# What Makes a Minibinder Fit the Sel1 Repeat Protein of Oceanospirillaceae?

The surface the binder covers is mostly oily and ringed with positive charge. It belongs to a Sel1 repeat family protein from Oceanospirillaceae, the target throughout. Every structure here is computed, and each verdict on binding is a model's score of a predicted interface, not a measurement.

Target sequence: MTSIAPLLGWVAFQLFRFPLLKKSRAKHRFVMKLFRYAADYGSVRALSVYGHLLFFRGEGMTNRIQGAIYIERAADKGDSKAAYQMGKIFEEGHQNYPVSPGKAVKYYHKAAEAGHILAIKRLVDIYKNGELETGESESDAAHWLNQLEAGRG

On the target's helices, this surface offers Ile4, Leu7, Leu8, Trp10, Val11, Leu15, Phe30, Leu34 and Tyr37. Its loops add Phe18, Pro19 and Leu20. Lys22, Lys27, Arg29 and Lys33 supply the charge.

The binder is a 70-residue minibinder with three helices.

Starting binder sequence: DDDEAFDDFIDEMAELKANNPNGDFDLSAEQAERLAMEAFDSTDWDNLDYSSPAFRRLMRLLVIASLLQQ

This is the structural model for those sequences.
Amino acid sequence: MTSIAPLLGWVAFQLFRFPLLKKSRAKHRFVMKLFRYAADYGSVRALSVYGHLLFFRGEGMTNRIQGAIYIERAADKGDSKAAYQMGKIFEEGHQNYPVSPGKAVKYYHKAAEAGHILAIKRLVDIYKNGELETGESESDAAHWLNQLEAGRG
Amino acid sequence: DDDEAFDDFIDEMAELKANNPNGDFDLSAEQAERLAMEAFDSTDWDNLDYSSPAFRRLMRLLVIASLLQQ
């Protein structure tokens, strides 16, 4: 049996994309309730999308905190964009997410292993310069640089 | 105002999925999307009521379209 959450996340996304048919506060409010439901019940796409909306476009500290929580859940479930964002969050720090070089590198690796180009580029720099408490490692930097040059075909 | 009606809506969509485990609807995904677009235009978004038959029809059609695309 599959959860209804992925289907409702898809429905919310389609309704969000219907910008030219009607714009209404009630539509927006419903779409956000639906995204929240889909995110709370484990849709990875909804976690990532809603988390980013709350974190970057939400009002107030409560929305930033909840957004980061949803982004982290999506990253843990394999969403590469969310993993890259969690790397940045732990690198820069946030009220509920203090700076953590170890977790930043962990999440950058998750994103890079999934082919996220900016994460791969960040790991090259990290290992070249010994950033985030990794110590310099030419072999690790070369590994990730090779991934960029090989392309993702 | 919305919480009970929203929960009832969620339950109806879950029942729709549970009662159609194979996703076998007698229409194509394109037909379901077209009908959903027509229902979208008929929905009173300015006075949205989660319990209204028009809204429930729209949501059922969107869920059906999603199931047909899997």

Each round makes two changes to the reference, which is the best design so far. A pair that ranks higher is kept and becomes part of the new reference; any other pair is dropped.

## Round 1: F6Y and M59W

What happens when binder Phe6, on helix 1, becomes tyrosine and binder Met59, on helix 3, becomes tryptophan?

Result: Predicted affinity is lower, and the starting design remains the reference. The model cannot place either version on the target with confidence, so there are no contacts to compare and the cause stays open.

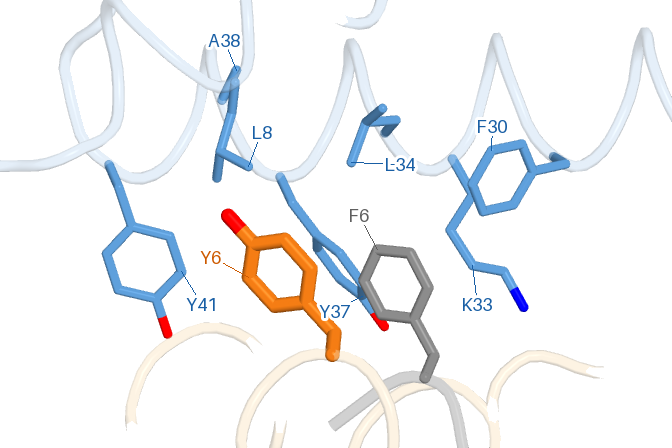
Close-up of F6Y, with the old side chain in gray, the new one in orange and target residues in blue, among them Phe30, Lys33, Leu34 and Tyr37. Dashes in these pictures mark polar contacts in a single prediction; the text counts only contacts that most of the models share.

## Round 2: K17A and S66A

Two polar residues become alanine: Lys17 on helix 1 and Ser66 on helix 3. Does the binder gain or lose?

Result: The pair is predicted to boost binding, and both changes enter the reference. The binder now has a trustworthy predicted pose. In it, Ala17 lightly touches target Ile4 and Leu7, while Ala66 sits against Leu7 and Trp10. Small, nonpolar side chains probably suit this oily patch, though the round cannot say which change matters more.

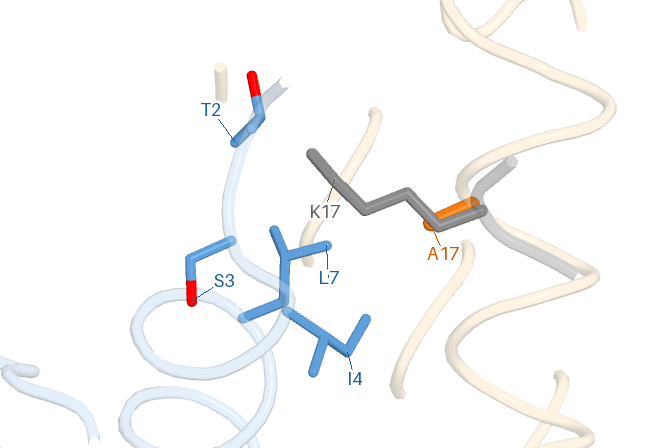
Close-up of K17A, with target residues Thr2, Ser3, Ile4 and Leu7.

## Round 3: F6N and F9M

Helix 1 loses two aromatic rings, as Phe6 becomes asparagine and Phe9 becomes methionine. How does the model respond?

Result: The predicted effect is strongly negative, and the reference stands. There, Phe6 nestles among target Phe30, Lys33, Leu34 and Tyr37, and Phe9 also meets Phe30. With both replaced, the confident pose is gone. Asparagine is small and polar, a likely poor substitute in such oily company, but the two changes are not separated.

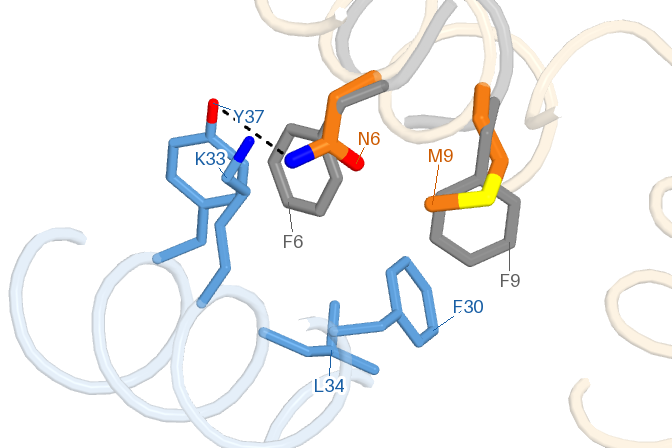
Close-up of F6N and F9M, with target residues Phe30, Lys33, Leu34 and Tyr37.

## Round 4: F40Y and L67I

Phe40 on helix 2 gains a hydroxyl as tyrosine, and Leu67 on helix 3 becomes its isomer isoleucine. Is that much of a difference?

Result: The model ranks this pair far higher for binding, and both changes join the reference. Tyr40 still contacts target Leu15 and Lys27, trades Phe18 for Leu20, and adds a hydrogen bond to Lys27. Residue 67 rests on Leu7 before and after. The new hydrogen bond is a plausible source of the gain, though L67I may contribute.

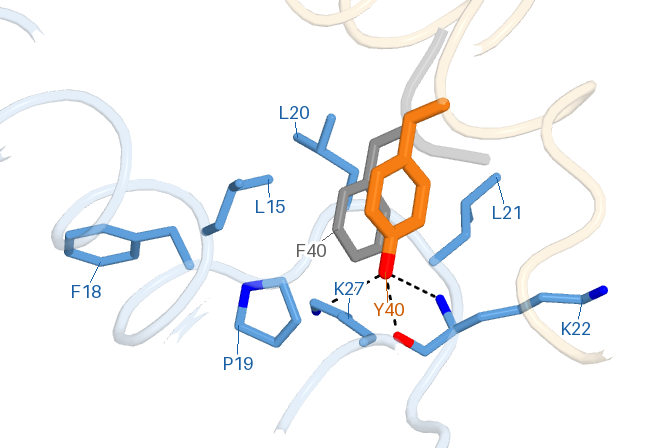
Close-up of F40Y, with target residues Leu15, Phe18, Leu20 and Lys27.

## Round 5: A36V and Y40Q

On helix 2, Ala36 grows into valine while Tyr40 becomes glutamine. Which way does the prediction move?

Result: This version is less likely to bind, by the model, so the reference is unchanged. Val36 finds target Phe18, where Ala36 had no lasting contact. Gln40, however, gives up Leu15, Leu20 and Lys27, including the hydrogen bond, and meets Phe18 and Leu21 instead. Losing the aromatic ring probably costs more than the valine returns.

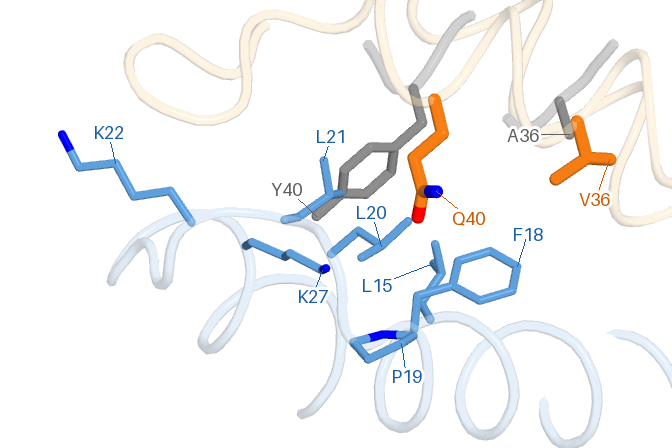
Close-up of Y40Q and A36V, with target residues Leu15, Phe18, Leu20, Leu21 and Lys27.

## Round 6: F6Q and M13V

Can glutamine stand in for Phe6 while valine replaces Met13, also on helix 1?

Result: Predicted affinity is much lower, and neither change is kept. Gln6 holds on to target Phe30 and Lys33 and its side chain hydrogen-bonds to the backbone of Phe30, but Leu34 and Tyr37 are lost. Val13 touches Leu7 and Leu8 as well as Ile4. Elsewhere, Tyr40 swaps Leu15 and Leu20 for Pro19, and Asp46 gains a salt bridge with Lys22. Those gains do not rescue the score, perhaps because a polar side chain fills the oily site less well.

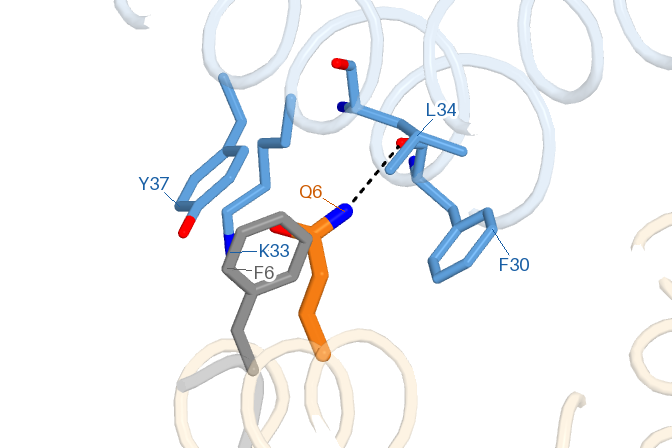
Close-up of F6Q, with target residues Phe30, Lys33, Leu34 and Tyr37.

## Round 7: M13Y and D41F

Two aromatic residues arrive, tyrosine at Met13 on helix 1 and phenylalanine at Asp41 on helix 2. Do they help?

Result: Predicted affinity is essentially unchanged, so the reference stays as it is. Tyr13 touches target Ile4 more lightly than Met13 does, and Phe41 only grazes Pro19. Other contacts come and go, including a new one from Ile10 to Leu8 and a lost one from Phe9 to Leu34. Both new rings seem to sit at the edge of the interface.

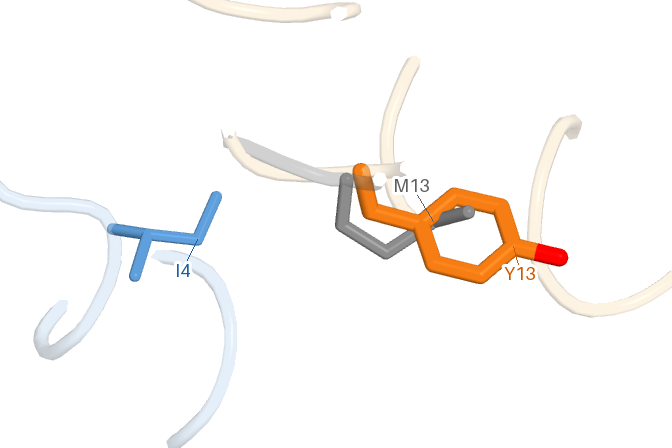
Close-up of M13Y, with target residue Ile4.

## Round 8: D2E and F9M

Asp2 lengthens to glutamate near the start of helix 1, and Phe9 becomes methionine, this time with Phe6 intact. What does the model make of it?

Result: The predicted effect is positive, and both changes are carried forward. Glu2 forms a salt bridge with target Arg29, where Asp2 had no steady partner. Met9 keeps Phe30 but loses Leu34. Tyr40 also gains side-chain hydrogen bonds to the backbone of Phe18 and Pro19. The longer acid may simply reach the arginine better, but the credit cannot be divided.

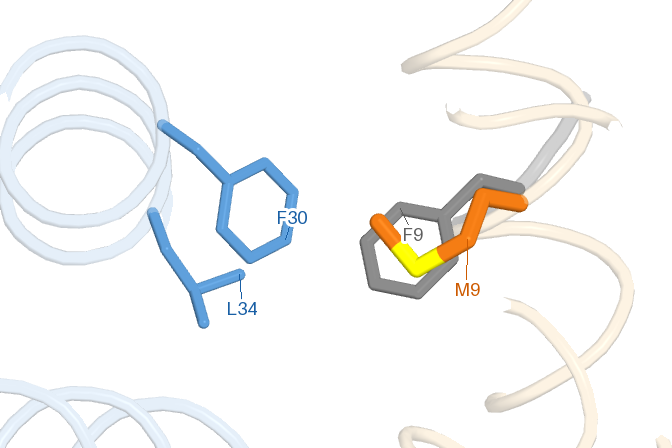
Close-up of F9M, with target residues Phe30 and Leu34.

## Round 9: F6E and W45M

Phe6 turns into a negatively charged glutamate, and Trp45, in the loop after helix 2, becomes methionine. Does the interface hold?

Result: The pair is predicted to diminish binding severely, and the reference stays. The binder shifts on the target. Glu6 leaves the Phe30 cluster for a salt bridge with target Arg57. Trp45 had covered Leu15, Leu20 and Lys27, with its backbone hydrogen-bonded to Ser24; Met45 lands on Val49, His52 and Lys81. A charge probably fits poorly in the oily site that Phe6 fills, though W45M may do equal harm.

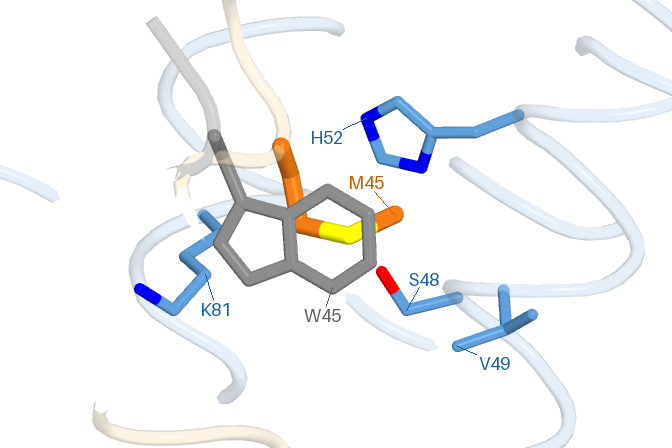
Close-up of W45M, the old binder laid onto the new pose, with target residues Val49, His52 and Lys81.

## Round 10: E12D and M37A

Glu12 on helix 1 shortens to aspartate, and Met37 on helix 2 is cut back to alanine. Are these small adjustments?

Result: Predicted affinity is lower, and the reference keeps both original residues. Position 12 has no steady target contact in either version. Met37 meets target Phe18 in the reference, whereas Ala37 lies by Arg45 in a different pose. A smaller side chain may anchor this region less firmly.

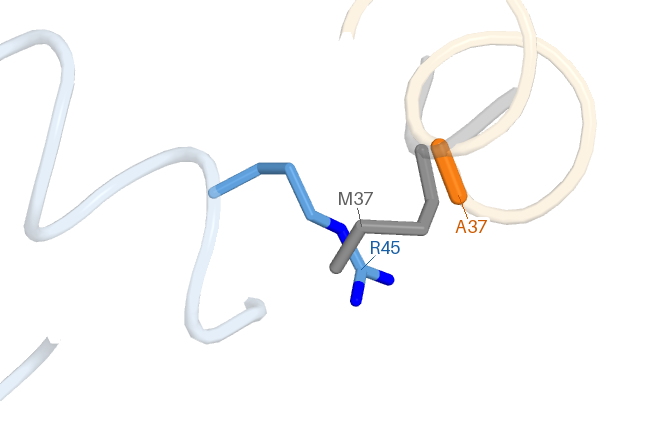
Close-up of M37A, the old binder laid onto the new pose, with target residue Arg45.

## Round 11: M9W and M59E

Met9 on helix 1 becomes bulky tryptophan, while Met59 on helix 3 becomes charged glutamate. What follows?

Result: By the model, this version is far less likely to bind, and the reference remains. Met9 touches target Phe30, and Met59 touches both Val11 and Phe30. With both replaced, no reliable pose is left. Glutamate's charge is a likely misfit beside those nonpolar residues, but tryptophan's share is unknown.

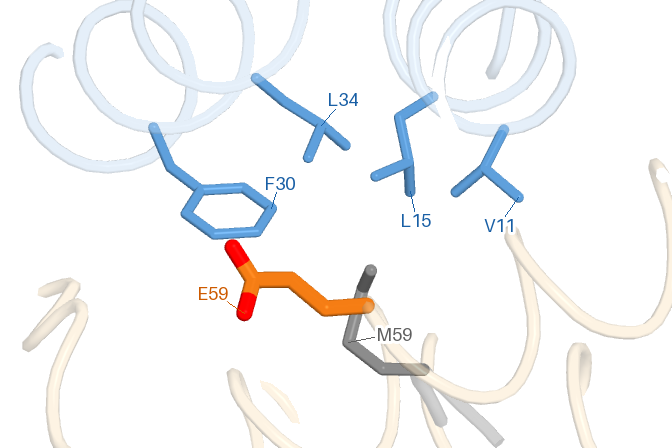
Close-up of M59E, the variant laid onto the earlier design's pose, with target residues Val11, Leu15, Phe30 and Leu34.

## Round 12: D46N and A66Q

Asp46, in the loop after helix 2, loses its charge as asparagine, and Ala66 on helix 3 becomes the longer, polar glutamine. Can the binder absorb both?

Result: The predicted effect is strongly negative, and nothing is carried forward. In the reference, Asp46 forms a salt bridge with target Lys22, and Ala66 rests on Leu7 and Trp10. The variant has no dependable pose. Asparagine cannot make that salt bridge, and glutamine is larger and more polar than alanine, so either could be responsible.

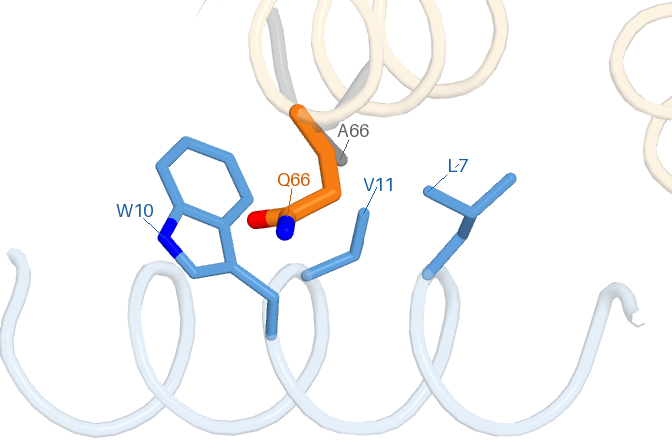
Close-up of A66Q, the variant laid onto the earlier design's pose, with target residues Leu7, Trp10 and Val11.

## Round 13: M13L and Q69M

Leucine replaces Met13 on helix 1, and methionine replaces Gln69 near the end of helix 3. Does more oil mean more binding?

Result: Predicted affinity is much lower, and the reference holds. Yet Leu13 still brushes target Ile4 and adds Leu8, while residue 69 stays on Trp10. The pose shifts, but these contacts do not explain so large a drop.

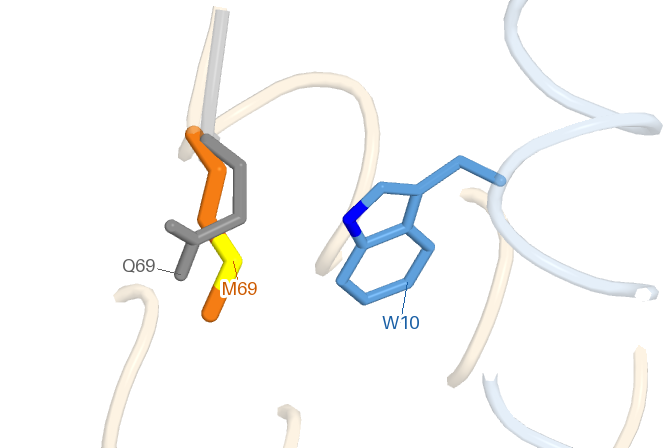
Close-up of Q69M, with target residue Trp10.

## Round 14: D46E and A66Y

Asp46 keeps its charge but lengthens to glutamate, and Ala66 becomes a large tyrosine. Is either swap tolerated?

Result: Together they are predicted to diminish binding by a wide margin, so both are dropped. Glu46 loses the salt bridge with target Lys22. Tyr66 keeps Leu7 and Trp10 and adds Pro6, but the pose shifts, and Met59, Ile67 and Gln69 lose their contacts with Val11, Leu7 and Trp10 respectively. Tyrosine's bulk may push helix 3 out of place.

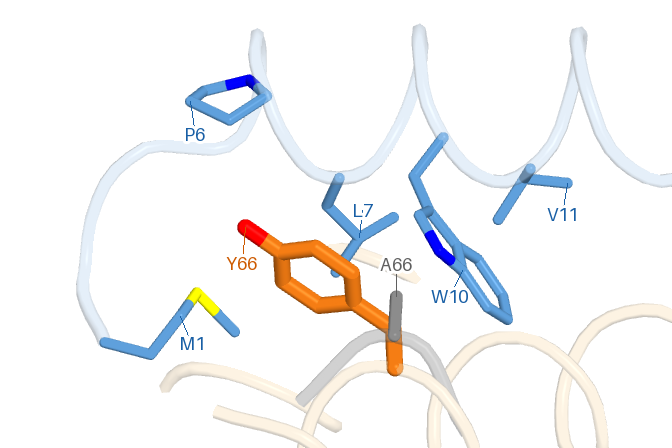
Close-up of A66Y, with target residues Pro6, Leu7, Trp10 and Val11.

## Round 15: F55W and Q70N

On helix 3, Phe55 becomes the larger tryptophan, and Gln70, at the chain's end, shortens to asparagine. What is the effect?

Result: The model puts this version far below the reference, which does not change. Trp55 still meets target Phe30, and Asn70 touches Leu7 and Trp10 only lightly. Farther away, the Glu2 salt bridge with Arg29 disappears, as do Tyr40's hydrogen bonds to the backbone of Phe18 and Pro19. Those losses fit the lower score, but why they follow from these changes is unclear.

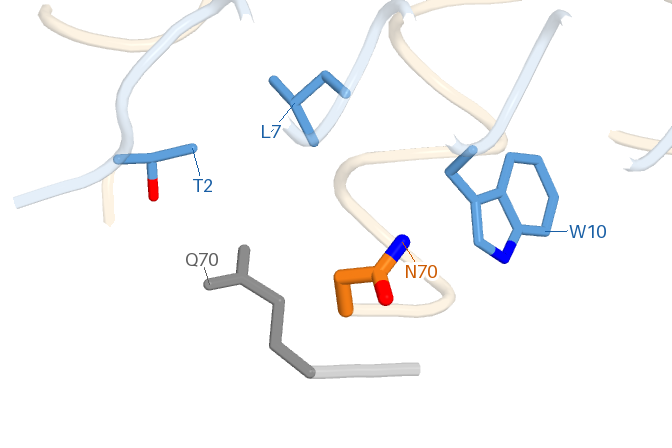
Close-up of Q70N, with target residues Thr2, Leu7 and Trp10.

## Round 16: A17R and L48Y

Ala17 on helix 1 becomes arginine, and Leu48, in the loop before helix 3, becomes tyrosine. Do larger side chains earn their place?

Result: Predicted affinity is lower, and the reference stays. Arg17 leans on target Leu7. Tyr48 keeps Ala26 and Phe30, and its side chain adds a hydrogen bond to the backbone of Ala26. Against these gains, the salt bridge between Glu2 and Arg29 is lost. Another positive charge may be unwelcome on a target already rich in them.

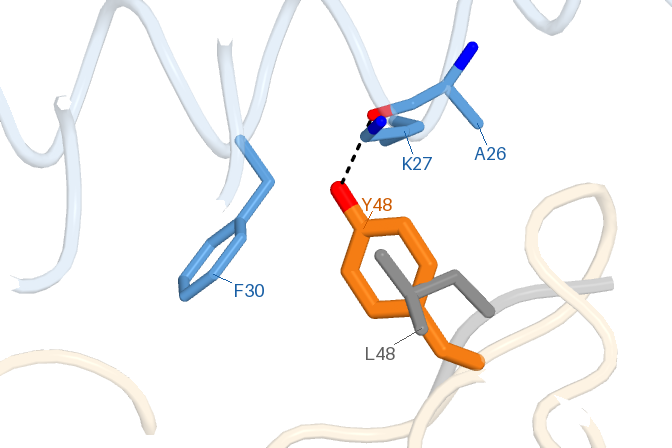
Close-up of L48Y, with target residues Ala26, Lys27 and Phe30.

## Round 17: A17V and F55L

Ala17 becomes the slightly larger valine, and Phe55 on helix 3 becomes leucine, which has no ring. Does the model approve?

Result: It does not: this version is less likely to bind, by the model, and neither change is kept. Val17 meets target Thr2 instead of Ile4 and Leu7, while Leu55 still reaches Phe30. Ile10, Ala14 and Gln70 lose their contacts with Leu8, Ile4 and Leu7. Even modest extra bulk at position 17 may disturb the fit of helix 1.

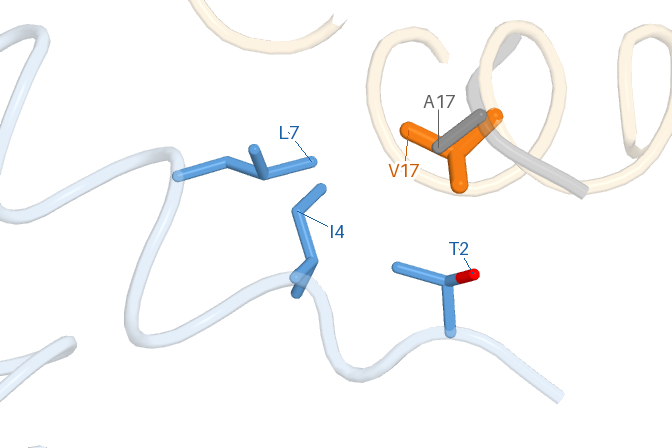
Close-up of A17V, with target residues Thr2, Ile4 and Leu7.

## The best design

The best design is the reference set in round 8. It carries D2E, F9M, K17A, F40Y, S66A and L67I, and its predicted binding ranks far above that of the starting design.

Final binder sequence: DEDEAFDDMIDEMAELAANNPNGDFDLSAEQAERLAMEAYDSTDWDNLDYSSPAFRRLMRLLVIAAILQQ

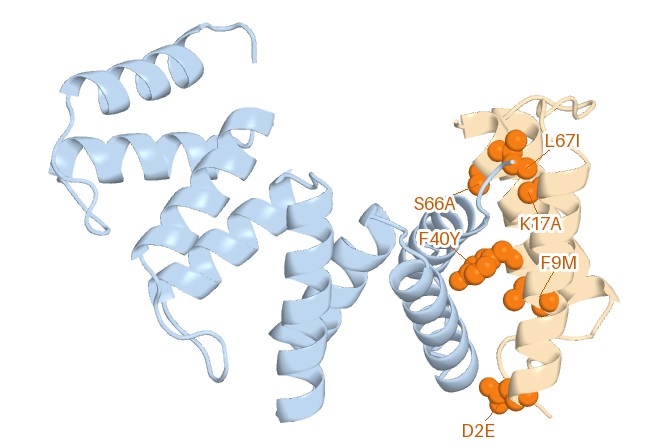
The whole final complex, with the target in pale blue, the binder in pale orange and the side chains that differ from the start as orange spheres.

## What this target wants from a binder

The predictions favor an oily core with polar contacts around it. On helix 1, position 6 calls for phenylalanine against target Phe30, Lys33, Leu34 and Tyr37. Tyrosine, asparagine, glutamine and glutamate all rank lower there, though each was tested alongside another change. Position 9 accepts methionine beside Phe30, and position 17 seems to prefer small alanine to lysine, arginine or valine.

On helix 2, tyrosine at position 40 looks best, combining ring contacts with hydrogen bonds, and Met37 covers Phe18. In the loop that follows, Trp45 covers Leu15, Leu20 and Lys27. On helix 3, Met59 suits Val11 and Phe30, while position 66 favors alanine against Leu7 and Trp10; glutamine and tyrosine both fare badly there, always with Asp46 changed too.

Acids belong where the target is basic: Glu2 by Arg29, Asp3 by Lys33 and Asp46 by Lys22. What the predictions advise against is charged or polar side chains in the oily core, and added bulk where helices 1 and 3 sit close to the target. A new contact is no guarantee either, since several lower-ranked versions gain some. Because changes came in pairs, these remain leanings rather than rules.